# Design review: an antibody Fv against a DUF2508 family protein

The target is a bacterial DUF2508 family protein.

Target sequence: MFGKKKNPATYDEKYLLQELMMTKKAMYTAYSNLDNVTDPDLIDCYIYQLNSEQKRYNYLLAKAKESQLSASEF

Starting Fv, numbered sequentially along each chain: VH: DVKLVESGGGLVKLGGSLKLSCAASGFTFNQYYLSWVRQTPEKRLELVATISASGSLTYHPDTMKGRFTISRDNAKNTLYLQMSSLKSEDTALYYCAREYSKSVPGLAYWGQGTTLTVSS VL: DVVMTQTPLSLPVSLGDPASISCRSSQSLLFLPLFDRLHWYLQKPGQSPKLLIYKASTRASGVPDKFSGSGSGTDFTLKISRVEAEDQGVYFCSQSDWVPTTFGGGTKLEIK

Folding the sequences together gives this model.
């Protein structure tokens, strides 16, 4: 019932974890900039970027769960 | 104080057209996404459309696509909803709404609404 | 679209008793490990919706502390510690994490 199946990280799993971290950083950066922006075109740009990165993060997180990597590390 | 005032509602025949307006004040209008939300006679709330701060990006749910067009005039601080091919299910109270903040897009500010009635 | 399921649809409550309303989303509403983009509204008769709770648990300005929100991910709860006559109305949850914004079906709270 309990206990995660533990496998050594494969080549694909290492890149998956790296991509998760990169996506998370991109989201934090866009989020931190948003409240300081006053130009409506740039506001649209940051909001679009946040939504895009959130979708990418959710996709990568689902793939990490399929490969039995721990999502709590991200 | 953030203020949103909807207008332009009324009685329209099936297949007719109507344009709603929302006059905004109390905030820097061109810095916020804005939305139209309707409340059906059964009191259900439905997003009708959302428009980006510049006005260049719009979203309409599939049930409204091709019939409803959201737009904004940032020089006049006014939001619009052009509706056409109206159906009986479009009868509702239409609200203009603004997000809480640029980074938290929950709809915090609502007008009093304007009523659209579609009759046969 | 993200489906928001509210229960119960009707909530009769004795004056002074606590109340609890559940909201479940078909997809996670967590915006990174920061907060959930889940919001609660009260609509009193004849009025527009008013924001009570945003980001799942933060009370909006002027909202009494008898209202509290909890939950994360897909399951959320609004609690009212002591129901008074002015708390009557329809409570809605909504999500703003996924486009389009979607609302729960509402919970009508009445003093019985």
């Amino acid at each position: 019932m309990f206990g995660k199946k533990k496998n050594p990280a494969t080549y694909d799993e290492k890149y998956l974890l790296q991509e998760l971290m990169m996506t998370k950083k991109a989201m934090y950066t866009a989020y931190s900039n948003l409240d300081n922006v006053t130009d409506p075109d740039l506001i649209d740009c940051y909001i679009y970027q946040l939504n895009s990165e959130q979708k990418r993060y959710n996709y990568l997180l689902a793939k990490a769960k399929e490969s039995q990597l721990s999502a709590s590390e991200f | 104080d953030v203020k949103l005032v909807e207008s332009g509602g009324g009685l329209v025949k099936l297949g007719g057209s109507l344009k709603l307006s929302c006059a905004a004040s109390g905030f820097t209008f061109n810095q916020y996404y804005l939305s139209w939300v309707r409340q059906t006679p059964e009191k259900r709330l439905e997003l009708v459309a959302t428009i980006s701060a510049s006005g260049s990006l719009t979203y309409h749910p599939d049930t409204m696509k091709g019939r409803f067009t959201i737009s904004r005039d940032n020089a006049k601080n006014t939001l619009y909803l052009q509706m056409s091919s109206l159906k009986s299910e479009d009868t509702a109270l239409y609200y203009c709404a603004r997000e809480y903040s640029k980074s938290v897009p929950g709809l915090a500010y609502w007008g009093q609404g304007t009523t659209l009635t579609v009759s046969s | 679209d993200v489906v928001m399921t509210q229960t119960p649809l009707s909530l009769p409550v004795s004056l002074g008793d606590p109340a609890s309303i559940s909201c479940r989303s078909s997809q996670s509403l967590l915006f990174l490990p920061l907060f959930d983009r889940l919001h609660w509204y009260l609509q009193k008769p004849g009025q527009s919706p008013k924001l009570l709770i945003y980001k799942a648990s933060t009370r909006a300005s002027g909202v009494p502390d008898k209202f509290s929100g909890s939950g994360s991910g897909t399951d959320f709860t609004l609690k009212i510690s002591r129901v008074e006559a002015e708390d009557q109305g329809v409570y809605f949850c909504s999500q703003s994490d996924w486009v389009p914004t979607t609302f729960g079906g509402g919970t009508k709270l009445e003093i019985k």

All structures and outcomes here are computed predictions, and none has been checked by experiment.

## CDR-L1 and the CDR-H2 patch around target Asp44

The first variant, VL P33G+V99T in CDR-L1 and CDR-L3, makes the modelled interaction stronger and becomes the running best. VL Pro33 rests against target Lys24, a contact glycine gives up, while VL Thr99 only grazes target Asn51. The gain appears at VL Trp98, which now meets target Leu34, Ile47 and Leu50. The loops may be settling so that tryptophan reaches this hydrophobic patch, but neither substitution can be credited alone.

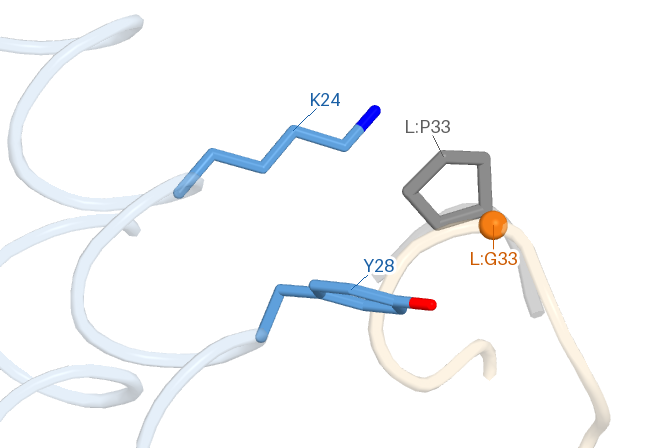
VL P33G near target Lys24 and Tyr28, with the old side chain in gray, the new residue in orange and the target's residues in blue. Throughout, dashed lines are the polar contacts of just the one model drawn; a bond that most other predictions lack is treated as absent in the text.

With VH S52K+S56N in CDR-H2, the modelled interaction gets weaker, so both serines stay. VH Ser52 hydrogen-bonds to target Asp44. Lysine lies against that aspartate without forming a salt bridge and bonds to target Tyr48 instead, while VH position 56 remains marginal. Losing the short hydroxyl's bond is a plausible cause.

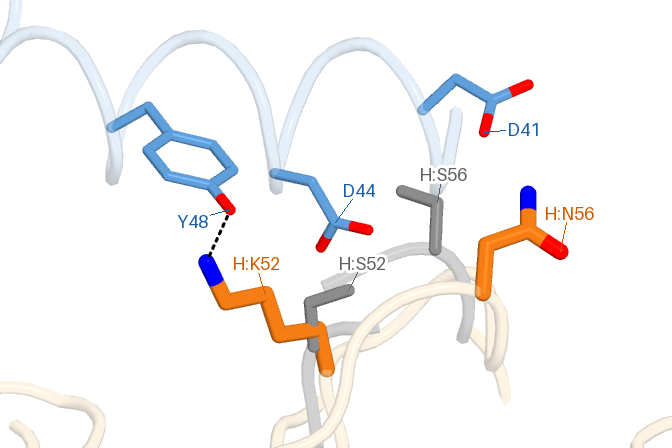
VH S52K+S56N with target Asp41, Asp44 and Tyr48.

VL L32F in CDR-L1 leaves the modelled interaction about the same and is not kept. Leucine contacts target Lys24, Met27 and Tyr28, and phenylalanine trades Tyr28 for Glu53, Gln54 and Tyr57. Meanwhile VH Leu57 leaves target Tyr48 and VL Trp98 leaves target Leu34, which may cancel the benefit of the ring's wider reach.

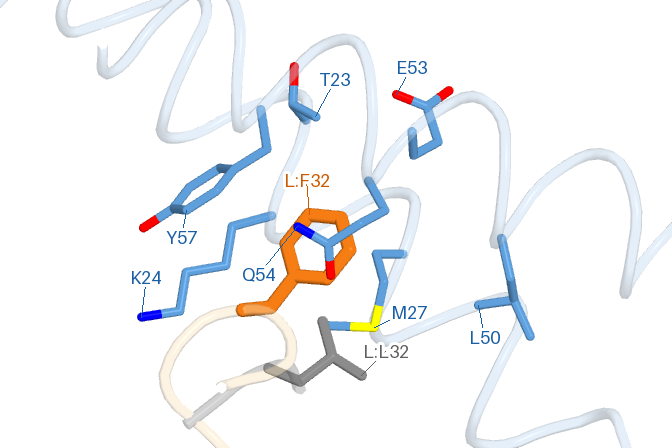
VL L32F among target Lys24, Met27, Glu53, Gln54 and Tyr57.

Shrinking the same residue with VL L32A also makes little difference to the modelled interaction, and leucine stays. Alanine retains only target Met27 of leucine's partners, but its backbone gains a hydrogen bond to target Gln54. Contacts of VH Leu57 with target Tyr48 and VL Phe31 with target Tyr31 lapse. Bulk at this position seems dispensable.

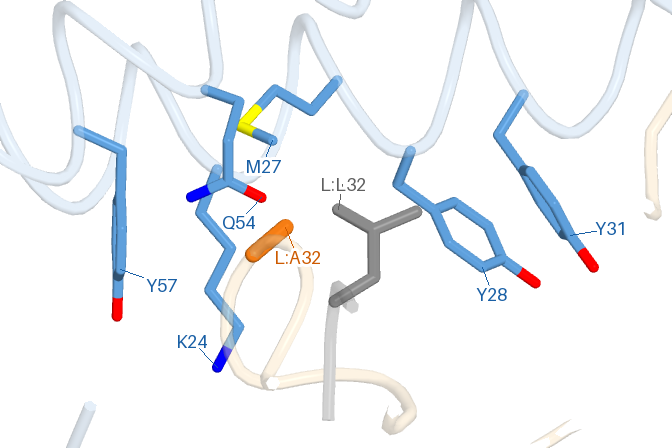
VL L32A with target Lys24, Met27, Tyr28 and Gln54.

Back in CDR-H2, VH A53D+S54M weakens the modelled interaction and is dropped. VH Ala53 and Ser54 offer backbone hydrogen bonds to target Asp44, reinforced by the hydroxyls of VH Ser52 and Ser54. All of these disappear, and the new aspartate puts its negative charge near target Asp44. Repulsion and the broken network probably outweigh new bonds elsewhere, including that from VH Tyr33 to the same carboxylate.

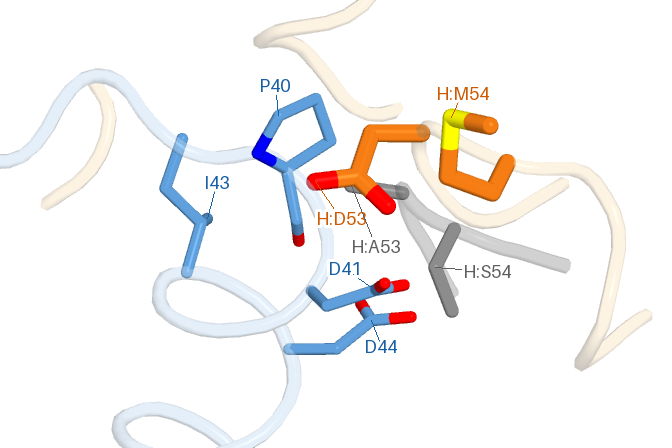
VH A53D+S54M beside target Pro40, Asp41, Ile43 and Asp44.

The modelled interaction is also weaker with VH N30H+S52Q, in CDR-H1 and CDR-H2, and the running best stands. Histidine sits on target Pro40 as asparagine does. Glutamine touches target Asp44 but lacks serine's hydrogen bond, and VH Ala53 slips off target Ile43. Together with the lysine variant, this suggests that VH position 52 suits a short donor, though neither variant isolates it.

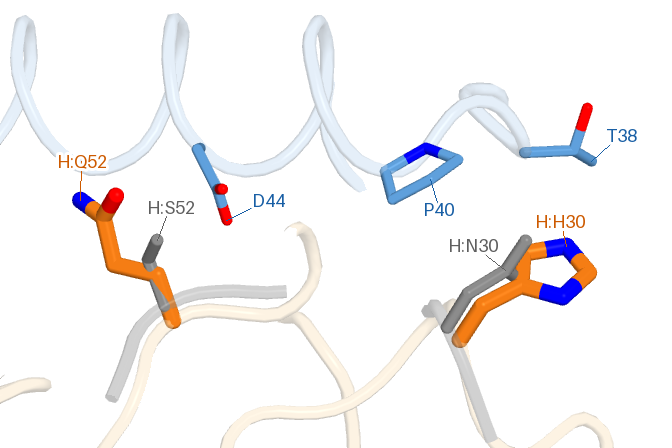
VH N30H+S52Q with target Thr38, Pro40 and Asp44.

## The light-chain loops along the target helices

VL L32G strengthens the modelled interaction and is carried forward. Glycine surrenders leucine's packing and makes a backbone hydrogen bond to target Gln54. Elsewhere VL Lys55 bonds to target Tyr31, VL Leu34 reaches target Lys24 and VH Lys102 meets target Leu34, while VL Phe31 and Trp98 lose some packing. Alanine makes the same backbone bond without a gain, so glycine's extra flexibility or smaller size may be what lets its neighbours settle.

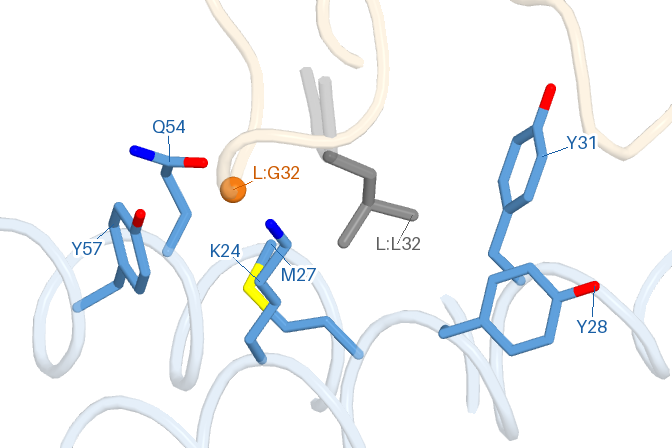
VL L32G with target Lys24, Met27, Tyr28, Tyr31 and Gln54.

Pairing CDR-H3 and CDR-L1 substitutions in VH S101K + VL L34I leaves the modelled interaction essentially unchanged, and neither is adopted. VH position 101 only brushes target Asp35, even with a complementary charge. Isoleucine holds target Met27 and Tyr28 but lets go of Lys24, apparently at little cost.

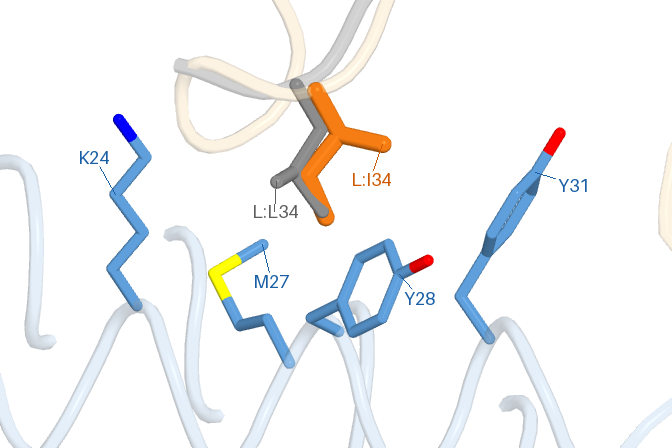
VL L34I against target Lys24, Met27, Tyr28 and Tyr31.

VL W98E in CDR-L3 gives a weaker modelled interaction, so tryptophan remains. Its ring covers target Ile47 and Leu50, whereas glutamate forms a salt bridge with target Lys55. The hydrogen bonds from VL Gly32 to target Gln54 and from VL Lys55 to target Tyr31 also go, although VL Asp97 gains a bond to target Gln54. A charge pair seems a poor exchange for covering this hydrophobic surface.

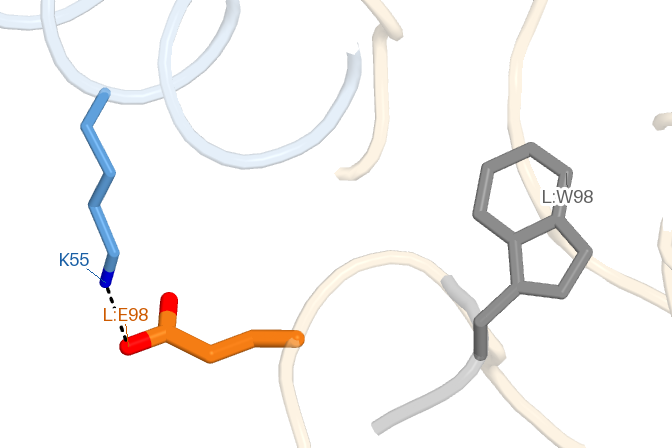
VL W98E and target Lys55, with the old binder laid onto the new pose.

With VL L30D+P100N, in CDR-L1 and CDR-L3, the modelled interaction gets stronger, and both substitutions join the running best. VL Leu30 hardly reaches target Gln54. Aspartate bonds to it through the backbone, and also lies against and hydrogen-bonds to target Tyr57. VH Ser103 and VL Leu34 gain contacts with target Tyr31, and VH Tyr33 with target Asp44. The aspartate is the likelier contributor, but VL Asn100, despite having no lasting target contact, could affect loop shape.

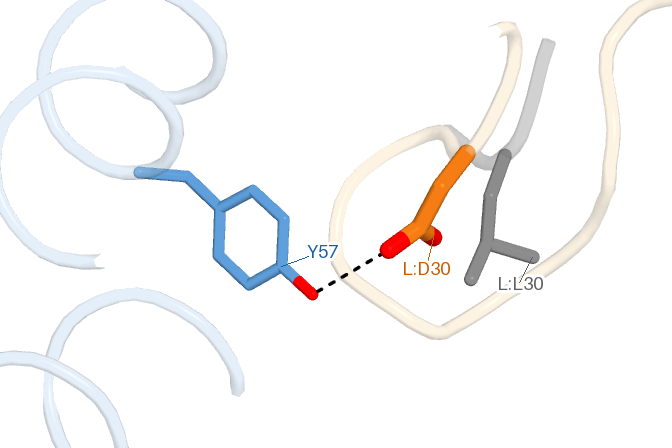
VL L30D beside target Tyr57.

In the same loops, VL F31T+D97E makes the modelled interaction far weaker and is discarded. VL Phe31 spans target Met27, Leu50 and Gln54, a surface that the smaller threonine only skims. Glutamate loses the backbone bond and packing that VL Asp97 has with target Asn51. VH Ser103 also loses its backbone bonds to target Tyr31 and Asp35, suggesting that the disturbance spreads across the interface.

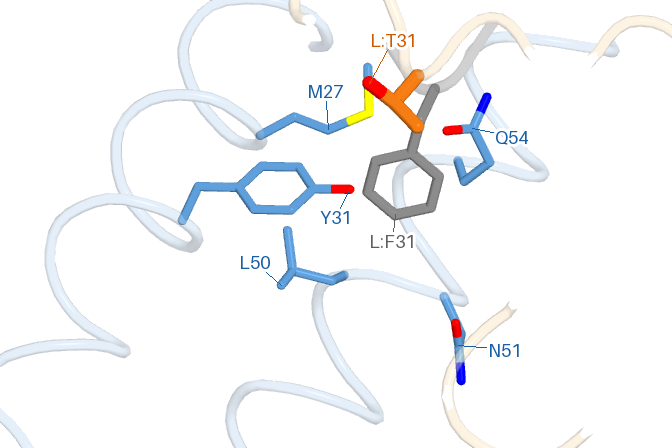
VL F31T with target Met27, Tyr31, Leu50, Asn51 and Gln54.

VL D30N+G32R in CDR-L1 weakens the modelled interaction, leaving the running best in place. Asparagine loses aspartate's bonds to target Gln54 and Tyr57. Arginine keeps the backbone bond to target Gln54 and adds bonds to Tyr57 and the Phe74 backbone, but brings positive charge close to target Lys24. Repulsion, the missing aspartate or the loss of glycine could each be responsible.

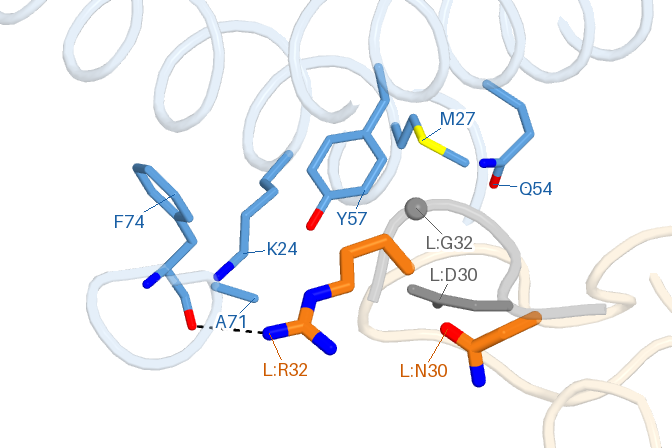
VL D30N+G32R with target Lys24, Gln54, Tyr57 and Phe74.

## CDR-H2 and CDR-L3, from target Pro40 to Asn51

The modelled interaction holds level with VH S54R, which is not retained. Arginine preserves the packing on target Pro40 and Asp41 and the backbone bond to Asp44. It exchanges serine's side-chain bond to target Asp44 for a salt bridge with Asp41, which looks like an even trade.

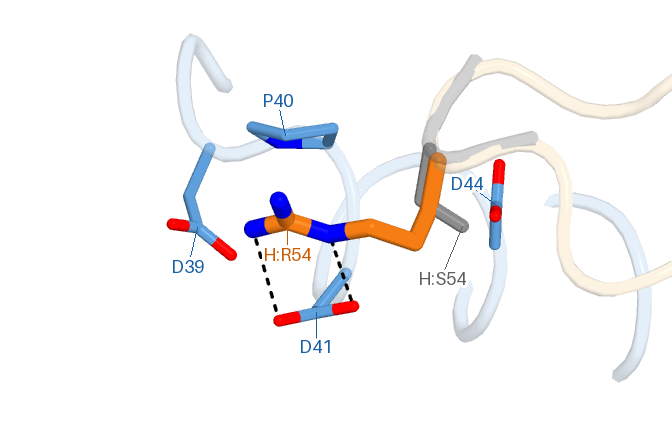
VH S54R near target Asp39, Pro40, Asp41 and Asp44.

VL D97N+W98Y likewise leaves the modelled interaction much as it is, and the running best does not change. Asparagine keeps the backbone bond to target Asn51, and tyrosine covers target Leu34, Ile47 and Leu50 as tryptophan does, though CDR-H3 loses some contact. The charge at VL position 97 thus seems unnecessary, and either ring appears to serve at 98.

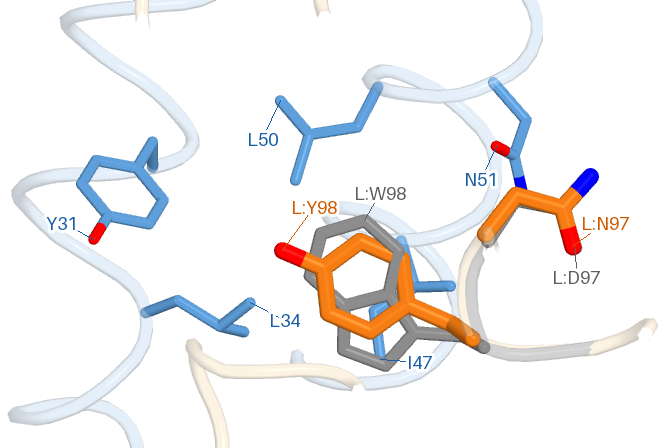
VL D97N+W98Y with target Leu34, Ile47, Leu50 and Asn51.

## CDR-H3 and its neighbouring loops

Under VH K102W + VL F31Q, the modelled interaction gets weaker, and the pair is set aside. VH Lys102 hydrogen-bonds to the backbone of target Asp35 and Val37. Tryptophan merely leans on target Leu34, and neighbouring VH Ser103 loses its bonds too. VL Gln31 adds bonds to target Tyr31 and Gln54 but gives up Leu50. Either the lost polar network or the lost phenylalanine ring could explain the result.

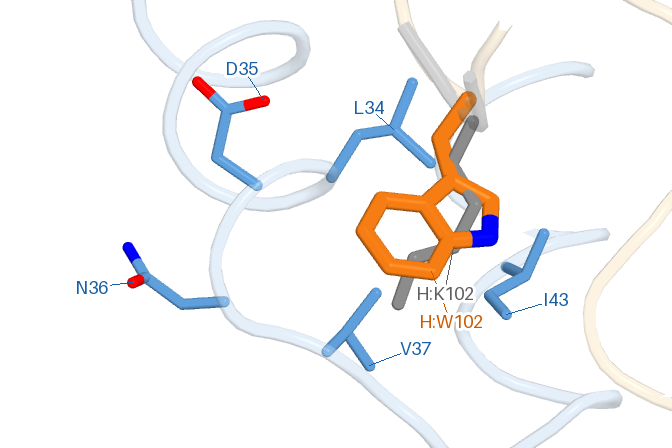
VH K102W with target Leu34, Asp35, Val37 and Ile43.

VH Y33D+S103E, in CDR-H1 and CDR-H3, leaves the modelled interaction far weaker and is not kept. In the running best, VH Tyr33 lies on target Asp44 and Ile47, and VH Ser103 bonds to target Tyr31 and Asp35. The variant cannot be placed reliably on the target, so its contacts are unknown. Repulsion is a reasonable guess, since each substitution introduces a carboxylate at a position facing a target aspartate.

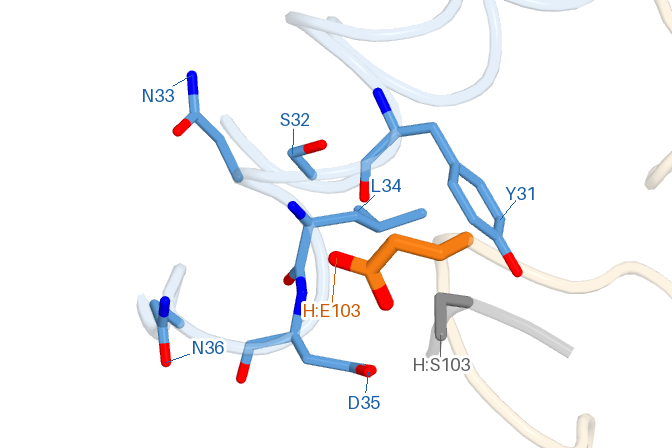
VH S103E near target Tyr31, Leu34 and Asp35, with the variant laid onto the earlier design's pose.

## The whole interface

The best design overall carries VL L30D+L32G+P33G+V99T+P100N, with VH unchanged. Its modelled interaction is far stronger than that of the starting Fv, and its interface is predicted with confidence.

Final Fv: VH: DVKLVESGGGLVKLGGSLKLSCAASGFTFNQYYLSWVRQTPEKRLELVATISASGSLTYHPDTMKGRFTISRDNAKNTLYLQMSSLKSEDTALYYCAREYSKSVPGLAYWGQGTTLTVSS VL: DVVMTQTPLSLPVSLGDPASISCRSSQSLDFGGLFDRLHWYLQKPGQSPKLLIYKASTRASGVPDKFSGSGSGTDFTLKISRVEAEDQGVYFCSQSDWTNTTFGGGTKLEIK

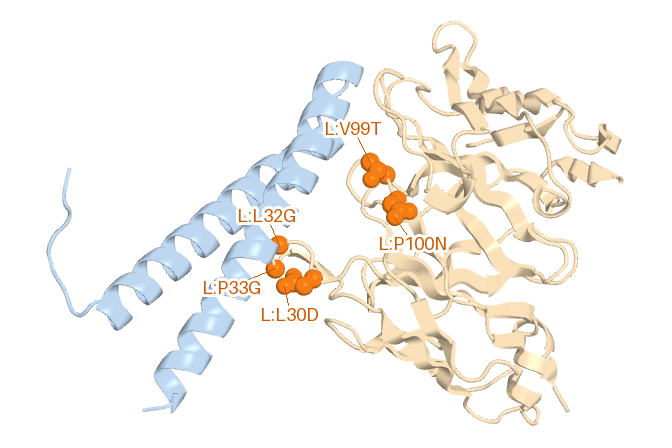
The final complex, with the target in pale blue, the binder in pale orange and the side chains that differ from the start as orange spheres.

On the VH side, the predictions favor hydrogen-bond donors facing the target's acidic surface. Small residues at VH 52 to 54 cradle target Asp44, with serine preferred at 52 and arginine tolerated at 54. VH Lys102 and Ser103 supply an amine and a hydroxyl around target Asp35, and the ring of VH Tyr33 covers target Ile47.

On the VL side, they favor aromatic rings on the hydrophobic helix faces: phenylalanine at VL 31 over target Met27 and Leu50, and tryptophan or tyrosine at VL 98 over target Leu34, Ile47 and Leu50. Around these, the preferred CDR-L1 has aspartate at 30 facing target Tyr57, glycines at 32 and 33, and leucine or isoleucine at 34, with its backbone bonded to target Gln54.

The predictions argue against acidic residues facing target Asp35 or Asp44, long side chains at VH 52, positive charge beside target Lys24, a bulky ring at VH 102, and non-aromatic polar residues at VL 31 or 98. Most of these cautions rest on paired substitutions, and only the one against glutamate at VL 98 comes from a single change.